Researcher: The target is a YCII-related domain-containing protein from Actinomycetota: MKYLVLLIGDGELPNWNTMTPDEQAAVMQQFEQFDAACRERDGVKIEAGEALSGPSTTTTLRTRGGKLSVTEGPYAEVIEGLGGFYLVESPDLDTLLELLAILPAYDMQIQPAVDPYE

The starting nanobody, numbered sequentially, is: QVQLVESGGGLVQAGGSLRLSCAASGSISSIGVMGWYRQAPGKERELVAAIRLTSGGPYYADSVKGRFTISRDNAKNTVYLQMNSLKPEDTAVYYCAAFDLHDLRVYWGQGTQVTVSS

Modelled complex:
């Protein structure tokens, strides 16, 4: 089953420009360990991932009464911290949660994708 | 997708020197950090040195500080690992790695063997 994993931080992920070389190396190691653990785990595959630009770069399109409106900023305050995502194939949620614990301590929202064969 | 090609491994006597090279090609514009990992038989993979491609200082593992130097040539999209005062404990397969900020994935070279005889 595929899961959409939203990584919630204080903006851009990783927040590279405020880190020392030691901190950057630690983050690289956490992402490397997550990638390796996923590759070694049966039925797990990272399908996609993206780091996203900070919340000041967001645009929201709304439709009201058949008219479009465009505003700067995220759709909701909760999304302000969205800094990246993964799309991950995993046999179940418990397996995925075990692997996600390897990443830096982001807050995460995990949502299963629709399975057209179930 | 980034491709990494390593060179420069080999057999050397203790106290000797080797220089490893890693050339990056393909989709390289989003690579934030490149580094060198090593894995000796029966041991876990270890980050040895890392460097940002844009700015900042290098990272070194404590076991290699003062002996190894990582450097970059951005015109050639290449990083180097100068390994001096080599010890038998440095014997391992050395892997070039790149952390791609765009997809939050780590990419690997094929590995090059370094063997340090006593």
């Amino acid at each position: 089953m595929k899961y959409l994993v939203l990584l919630i931080g204080d903006g851009e992920l990783p927040n590279w420009n405020t880190m020392t070389p030691d901190e950057q190396a630690a983050v690289m190691q956490q992402f490397e360990q997550f990638d390796a653990a996923c590759r070694e785990r049966d039925g797990v595959k990272i399908e996609a991932g993206e780091a996203l630009s900070g919340p000041s770069t967001t645009t929201t399109l709304r439709t009201r009464g058949g008219k479009l409106s465009v505003t700067e900023g995220p759709y909701a305050e909760v999304i302000e911290g969205l800094g990246g995502f993964y799309l991950v194939e995993s046999p179940d949620l418990d397996t995925l949660l075990e692997l996600l614990a390897i990443l830096p301590a982001y807050d995460m929202q995990i949502q299963p994708a629709v399975d057209p064969y179930e | 997708q980034v491709q990494l090609v390593e060179s420069g491994g080999g057999l050397v006597q203790a106290g000797g020197s080797l220089r490893l090279s890693c050339a990056a090609s393909g989709s390289i514009s989003s690579i934030g950090v490149m580094g060198w990992y090593r894995q000796a038989p029966g041991k876990e993979r270890e980050l040895v040195a890392a460097i940002r491609l844009t700015s900042g200082g290098p990272y070194y593992a404590d076991s290699v500080k003062g002996r190894f130097t990582i450097s970059r040539d951005n015109a050639k999209n290449t990083v180097y690992l100068q390994m001096n005062s080599l010890k038998p404990e440095d014997t391992a397969v050395y892997y070039c790695a790149a952390f791609d900020l765009h997809d939050l994935r780590v990419y690997w070279g094929q590995g090059t063997q370094v063997t340090v005889s006593s």

Modeller: All structures and effects on binding here are computed predictions, not measurements.

Researcher: What do R52S in the binder's CDR2 and H102F in CDR3 do?

Modeller: Together they are predicted to improve binding, and this mutant becomes the template. Arg52 rests against the target's Gln24, whereas Ser52 hydrogen-bonds to it, as the binder's Thr54 now does too. Phe102 gives up histidine's hydrogen bond and packing with target Glu50 but keeps the backbone bond to Ala51. A small serine may let CDR2 settle around Gln24, though neither mutation can be credited alone.

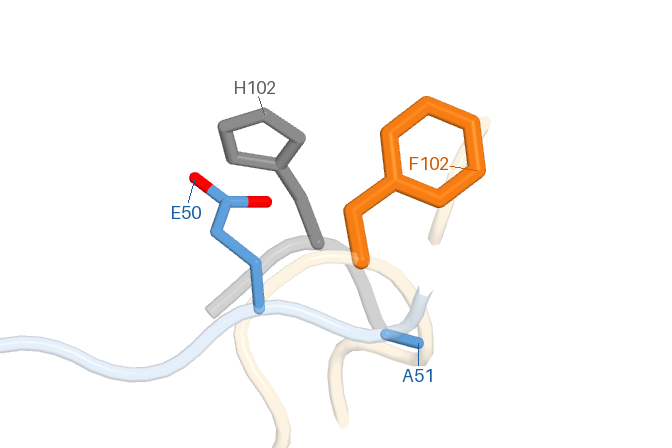
H102F beside target Glu50 and Ala51, with the old side chain gray, the new one orange and target residues blue. The close-ups each come from a single predicted structure, whose polar contacts are dashed; the text goes by what most predictions agree on, which may be fewer bonds.

Researcher: What about F102K at that same CDR3 position?

Modeller: It is predicted to be harmless, with no gain, so the template keeps Phe102. Both residues pair with target Ala51 backbone to backbone, which probably explains why such different side chains serve equally well.

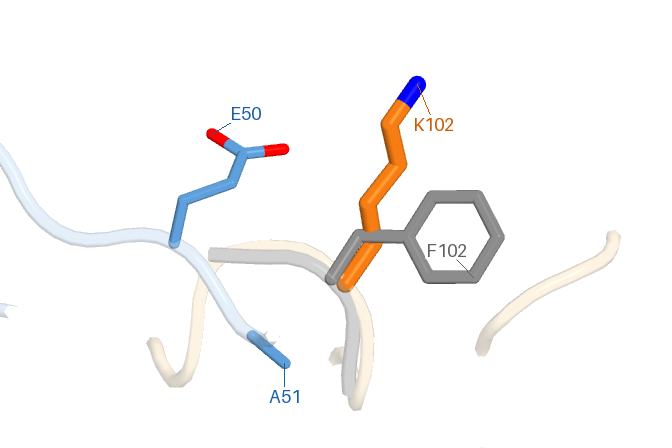
F102K near target Glu50 and Ala51.

Researcher: And S52V with D103H, in CDR2 and CDR3?

Modeller: That mutant is expected to be a much weaker binder. Val52 touches target Pro21 and Gln24 but cannot make serine's hydrogen bond. His103 packs against and hydrogen-bonds to target Glu50, which aspartate only grazes. Meanwhile, the binder's Val33 and Thr54 lose Gln24, and its Arg45 loses a salt bridge to target Glu32. These losses may outweigh the new bond.

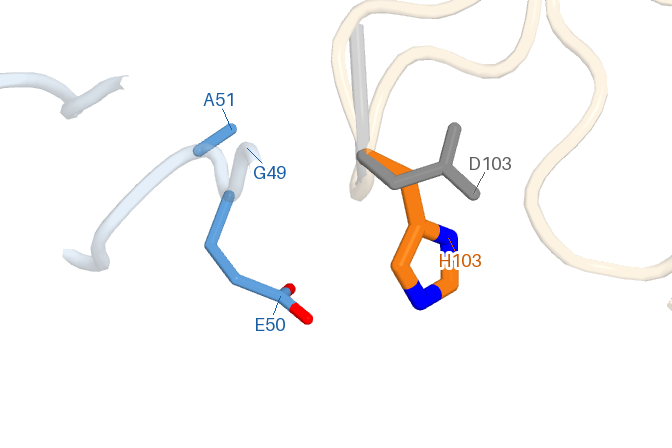
D103H with target Gly49, Glu50 and Ala51.

Researcher: How do L101M and L104V, both in CDR3, fare?

Modeller: They are predicted to be very damaging, although the contacts do not show why. Met101 lies against target Trp16 as leucine does. Val104 retains packing with target Phe31, Glu50, Ala51 and Tyr86, plus its backbone bond to Tyr86. Shorter valine might fill that space poorly, but its effect is not isolated.

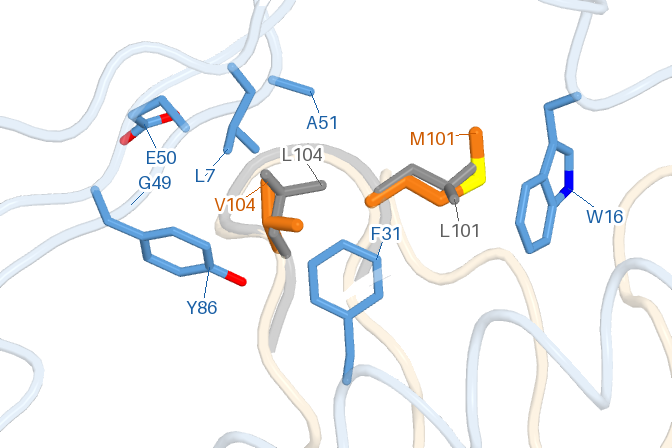
L104V and L101M among target residues including Trp16, Phe31 and Tyr86.

Researcher: What happens with G32P in CDR1?

Modeller: Proline is predicted to impair binding. It packs against target Trp16, which glycine hardly reaches, but other contacts shift. The binder's Val33, Phe99 and Val106 lose target Gln24, Val27 and Met28, respectively, while its Arg105 gains Ile46 and Val106 gains Phe31. The loop may need glycine's small size or backbone freedom.

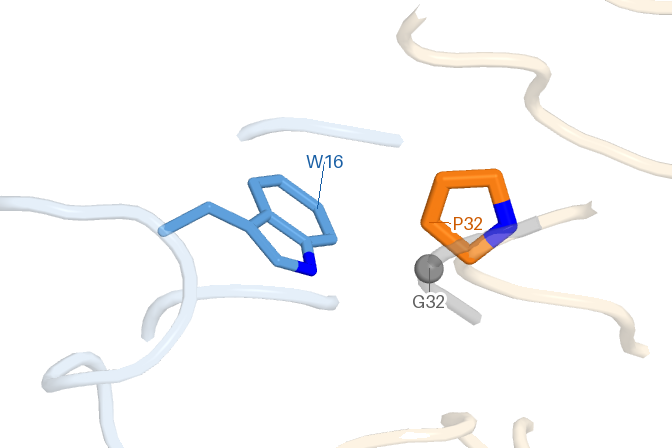
G32P next to target Trp16.

Researcher: And G32L, combined with P58I in CDR2?

Modeller: The pair is predicted to be harmful. Leu32 also reaches target Trp16, while Ile58, like the proline it replaces, stays at the margin. The binder's Val33 and Thr54 lose their hold on target Gln24, suggesting that added bulk displaces the loops.

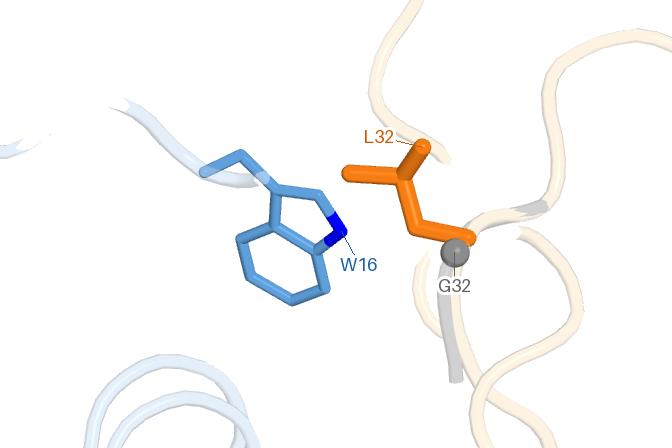
G32L next to target Trp16.

Researcher: What about V33I in CDR1 with F99I in CDR3?

Modeller: A far weaker binder is expected. Ile33 keeps valine's contacts with target Trp16, Gln24 and Met28. Phe99 spans target Trp16, Val27, Met28 and Phe31, but Ile99 reaches only Met28 and Phe31. The binder's Ser52 and Thr54 also lose their bonds to Gln24, and gains such as Ser55 bonding to target Asn17 do not compensate. This hydrophobic patch may need a broad aromatic ring.

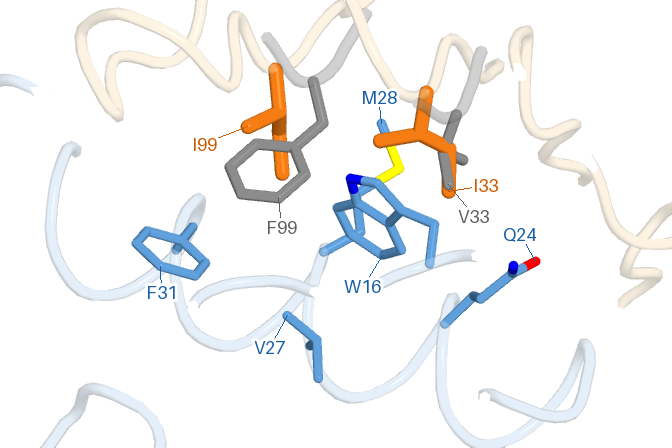
F99I and V33I with target Trp16, Gln24, Val27, Met28 and Phe31.

Researcher: What does Y59F do in CDR2?

Modeller: It is predicted to be tolerated, without benefit, and the template is unchanged. Either ring lies against target Asp22 and Ala25, so the tyrosine hydroxyl appears dispensable.

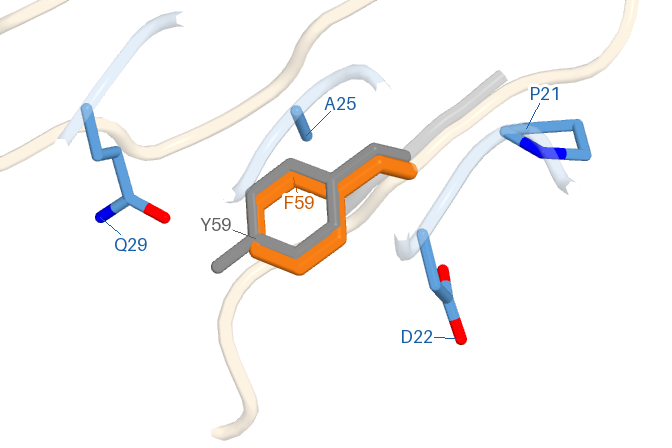
Y59F beside target Pro21, Asp22, Ala25 and Gln29.

Researcher: And F99D with L104A, within CDR3?

Modeller: These are predicted to impair binding severely. The mutant cannot be placed reliably on the target, so its contacts are unknown. In the template, Phe99 and Leu104 both cover target Phe31 and its surroundings. Substituting a charge and a methyl group plausibly removes much of the interface's hydrophobic core.

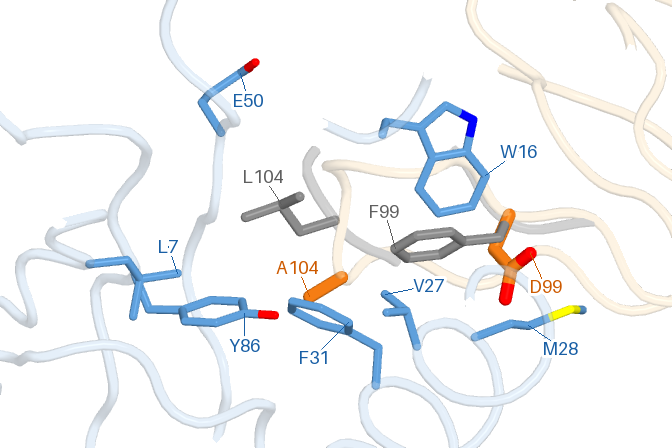
L104A and F99D laid onto the template's pose, near target residues including Trp16, Met28, Phe31 and Tyr86.

Researcher: How about T54V in CDR2 and A98N in CDR3?

Modeller: This combination is predicted to be damaging. Valine resembles threonine in shape but lacks its hydroxyl, so Val54 loses the bond to target Gln24 and merely brushes Trp16. Asn98, like alanine, scarcely meets target Met28. Packing is both gained and lost elsewhere, leaving the missing hydrogen bond a plausible but unproven cause.

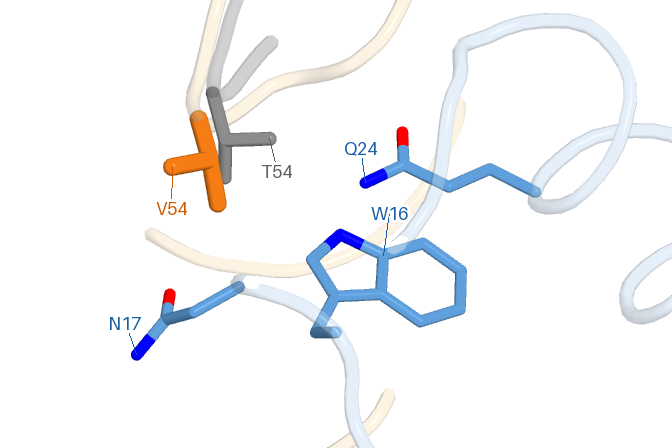
T54V with target Trp16, Asn17 and Gln24.

Researcher: What if V33M in CDR1 accompanies F102K?

Modeller: That is predicted to be advantageous, and both mutations enter the template. Met33 keeps valine's contacts with target Trp16, Gln24 and Met28 and extends to Pro21 and Ala25. Lys102 retains the backbone bond and leans on target Glu50. The binder's Arg45 loses its salt bridge, and Leu104 its packing with target Tyr86. Since F102K alone makes little difference, methionine's longer reach along the helix probably supplies the gain.

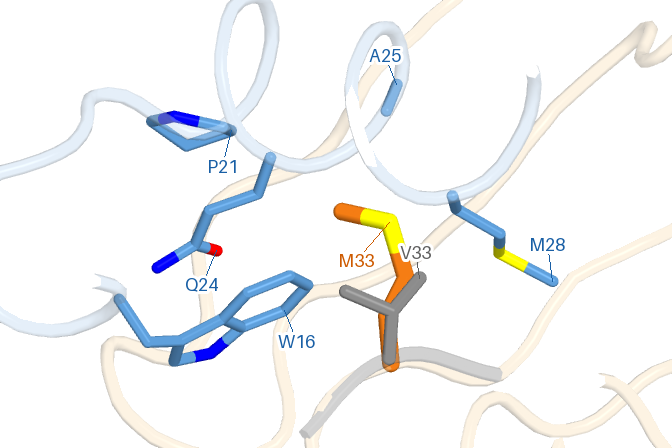
V33M among target Trp16, Pro21, Gln24, Ala25 and Met28.

Researcher: And M33L, together with R105K in CDR3?

Modeller: They are predicted to be harmless but no better, so neither is kept. Leu33 covers methionine's patch except for target Pro21. Arg105 forms a salt bridge with target Asp35 while sitting near the like-charged Arg39, whereas Lys105 has no lasting contact. Losing an attraction and a repulsion together may roughly cancel out.

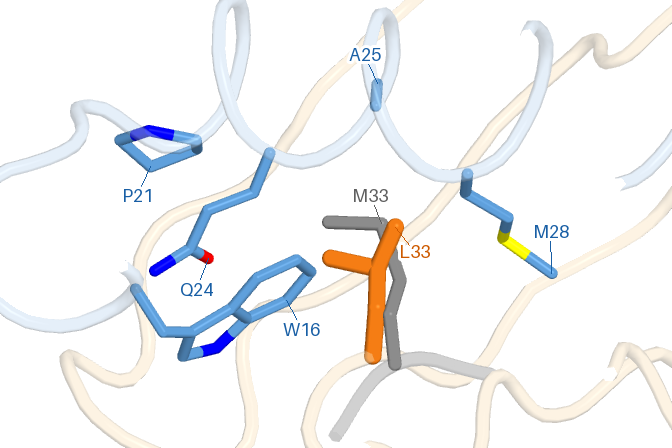
M33L among target Trp16, Pro21, Gln24, Ala25 and Met28.

Researcher: What comes of G32I and S52G, in CDR1 and CDR2?

Modeller: The mutant is expected to be a much weaker binder. Ile32 gains packing against target Trp16, but Gly52 has no hydroxyl to bond with Gln24. The binder's Thr54 also loses its hydrogen bond and packing with Trp16, and Met33 loses target Pro21. Isoleucine may crowd out Thr54 while glycine loosens CDR2.

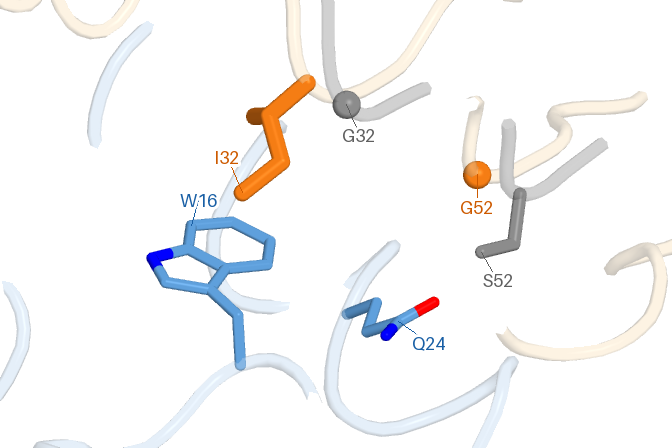
G32I and S52G with target Trp16 and Gln24.

Researcher: What about K102P and L104N in CDR3?

Modeller: Together they are predicted to be harmful. Pro102 preserves the backbone bond to target Ala51 but drops lysine's contact with Glu50. Leu104 touches target Pro14, Phe31 and Ala51 in this template, and Asn104 keeps only Phe31. A polar amide probably suits this largely nonpolar site poorly, though proline may contribute.

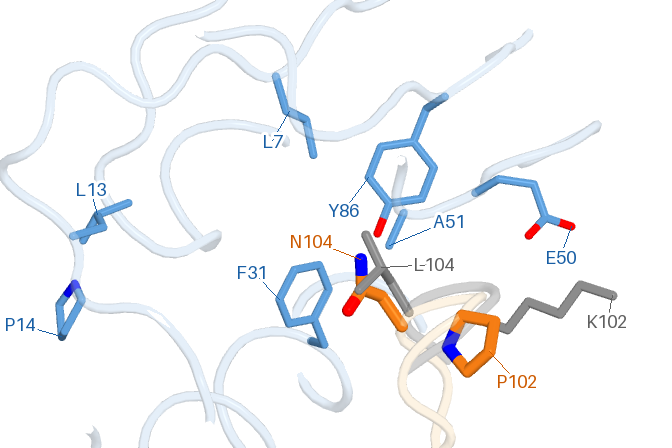
L104N and K102P near target residues including Pro14, Phe31, Glu50 and Ala51.

Researcher: And L104W by itself?

Modeller: Tryptophan is predicted to be helpful, and it joins the template. It gives up target Pro14, keeps Phe31 and Ala51, and adds Leu7, Leu13, Glu50, Gly84 and Tyr86. It also hydrogen-bonds to the backbone of Leu13. The large indole seems to fill a pocket that leucine only partly occupies, while offering a hydrogen-bond donor that leucine's side chain lacks.

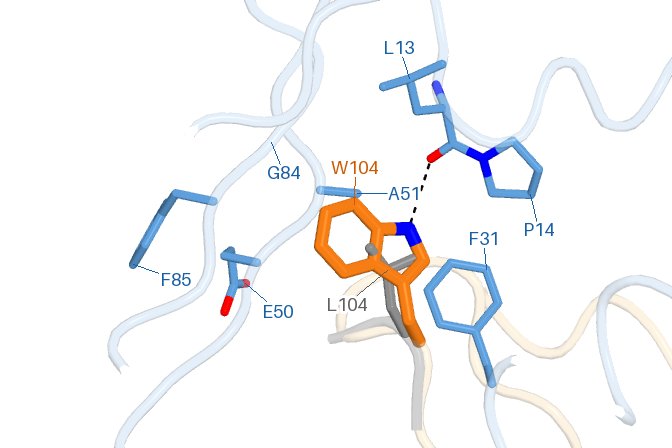
L104W among target residues including Leu13, Phe31, Glu50, Ala51 and Gly84.

Researcher: What does A98T do at the base of CDR3?

Modeller: It is predicted to be tolerated, with little change, so Ala98 stays. Either residue only skims target Met28. The binder's Arg105 makes a salt bridge to target Asp35 in this mutant, which apparently adds little.

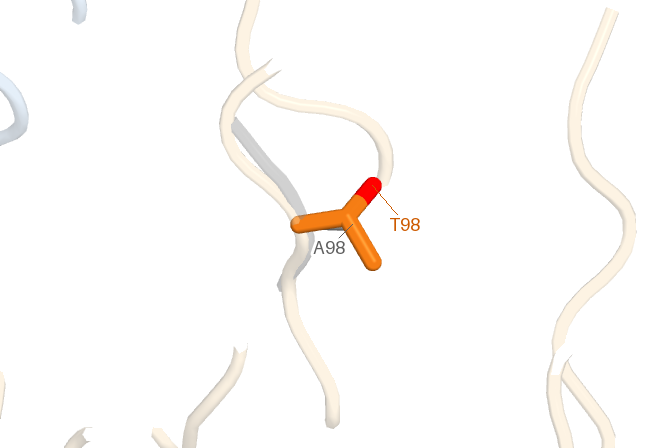
A98T, with no target residue close enough to be drawn.

Researcher: And A97T with L101F, also in CDR3?

Modeller: They are predicted to impair binding. Thr97, like alanine, has minimal contact with target Met28. Leu101 sits against target Pro14 and Trp16, but Phe101 holds only Trp16, and the binder's framework Tyr37 loses target Glu32. The rigid ring may fit less well, or threonine may disturb the loop's base.

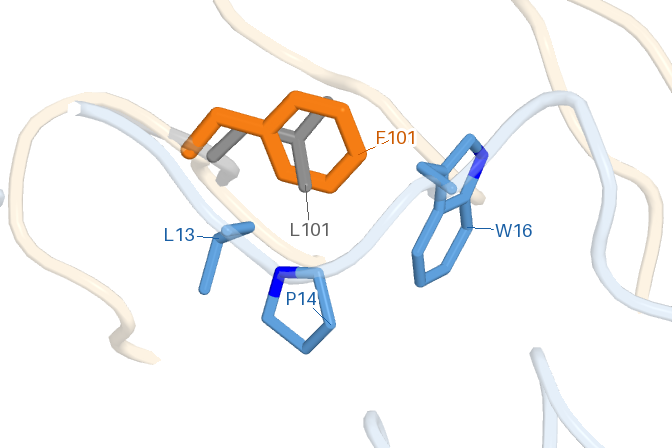
L101F beside target Leu13, Pro14 and Trp16.

Researcher: Which design is best overall?

Modeller: The template carrying V33M, R52S, H102K and L104W, which is expected to be a far stronger binder than the starting nanobody and has a confidently modelled interface. Its sequence is: QVQLVESGGGLVQAGGSLRLSCAASGSISSIGMMGWYRQAPGKERELVAAISLTSGGPYYADSVKGRFTISRDNAKNTVYLQMNSLKPEDTAVYYCAAFDLKDWRVYWGQGTQVTVSS

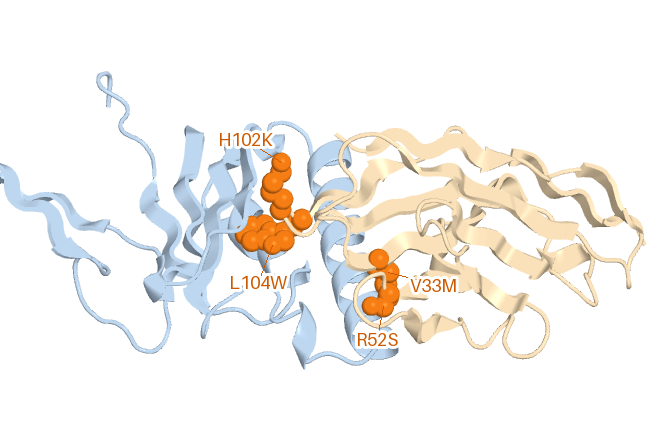
The final complex, with the target pale blue, the binder pale orange and side chains that differ from the start as orange spheres.

Researcher: So what does this target want from a binder?

Modeller: The predictions favor large hydrophobic side chains at the centre. The binder's Trp104 fills the pocket around target Leu7, Leu13, Phe31 and Tyr86, while its Phe99 and Met33 cover target Trp16 and the helix bearing Met28. Beside them, the predictions favor small hydroxyl residues, Ser52 and Thr54, bonding to target Gln24. They also favor keeping the binder's Leu101 against target Pro14 and Trp16, and its Gly32, whose backbone bonds to Trp16.

Around this core, the binder's Tyr37, Arg45, Val106 and Trp108 meet target Glu32, and its Leu47 and an aromatic ring at 59 rest on target Ala25. Binder position 102 bonds through its backbone and accepts phenylalanine or lysine.

The predictions argue against adding a side chain at binder position 32, removing the hydroxyls at 52 and 54, or putting smaller or polar residues at 99 and 104, although most of that evidence comes from paired mutations.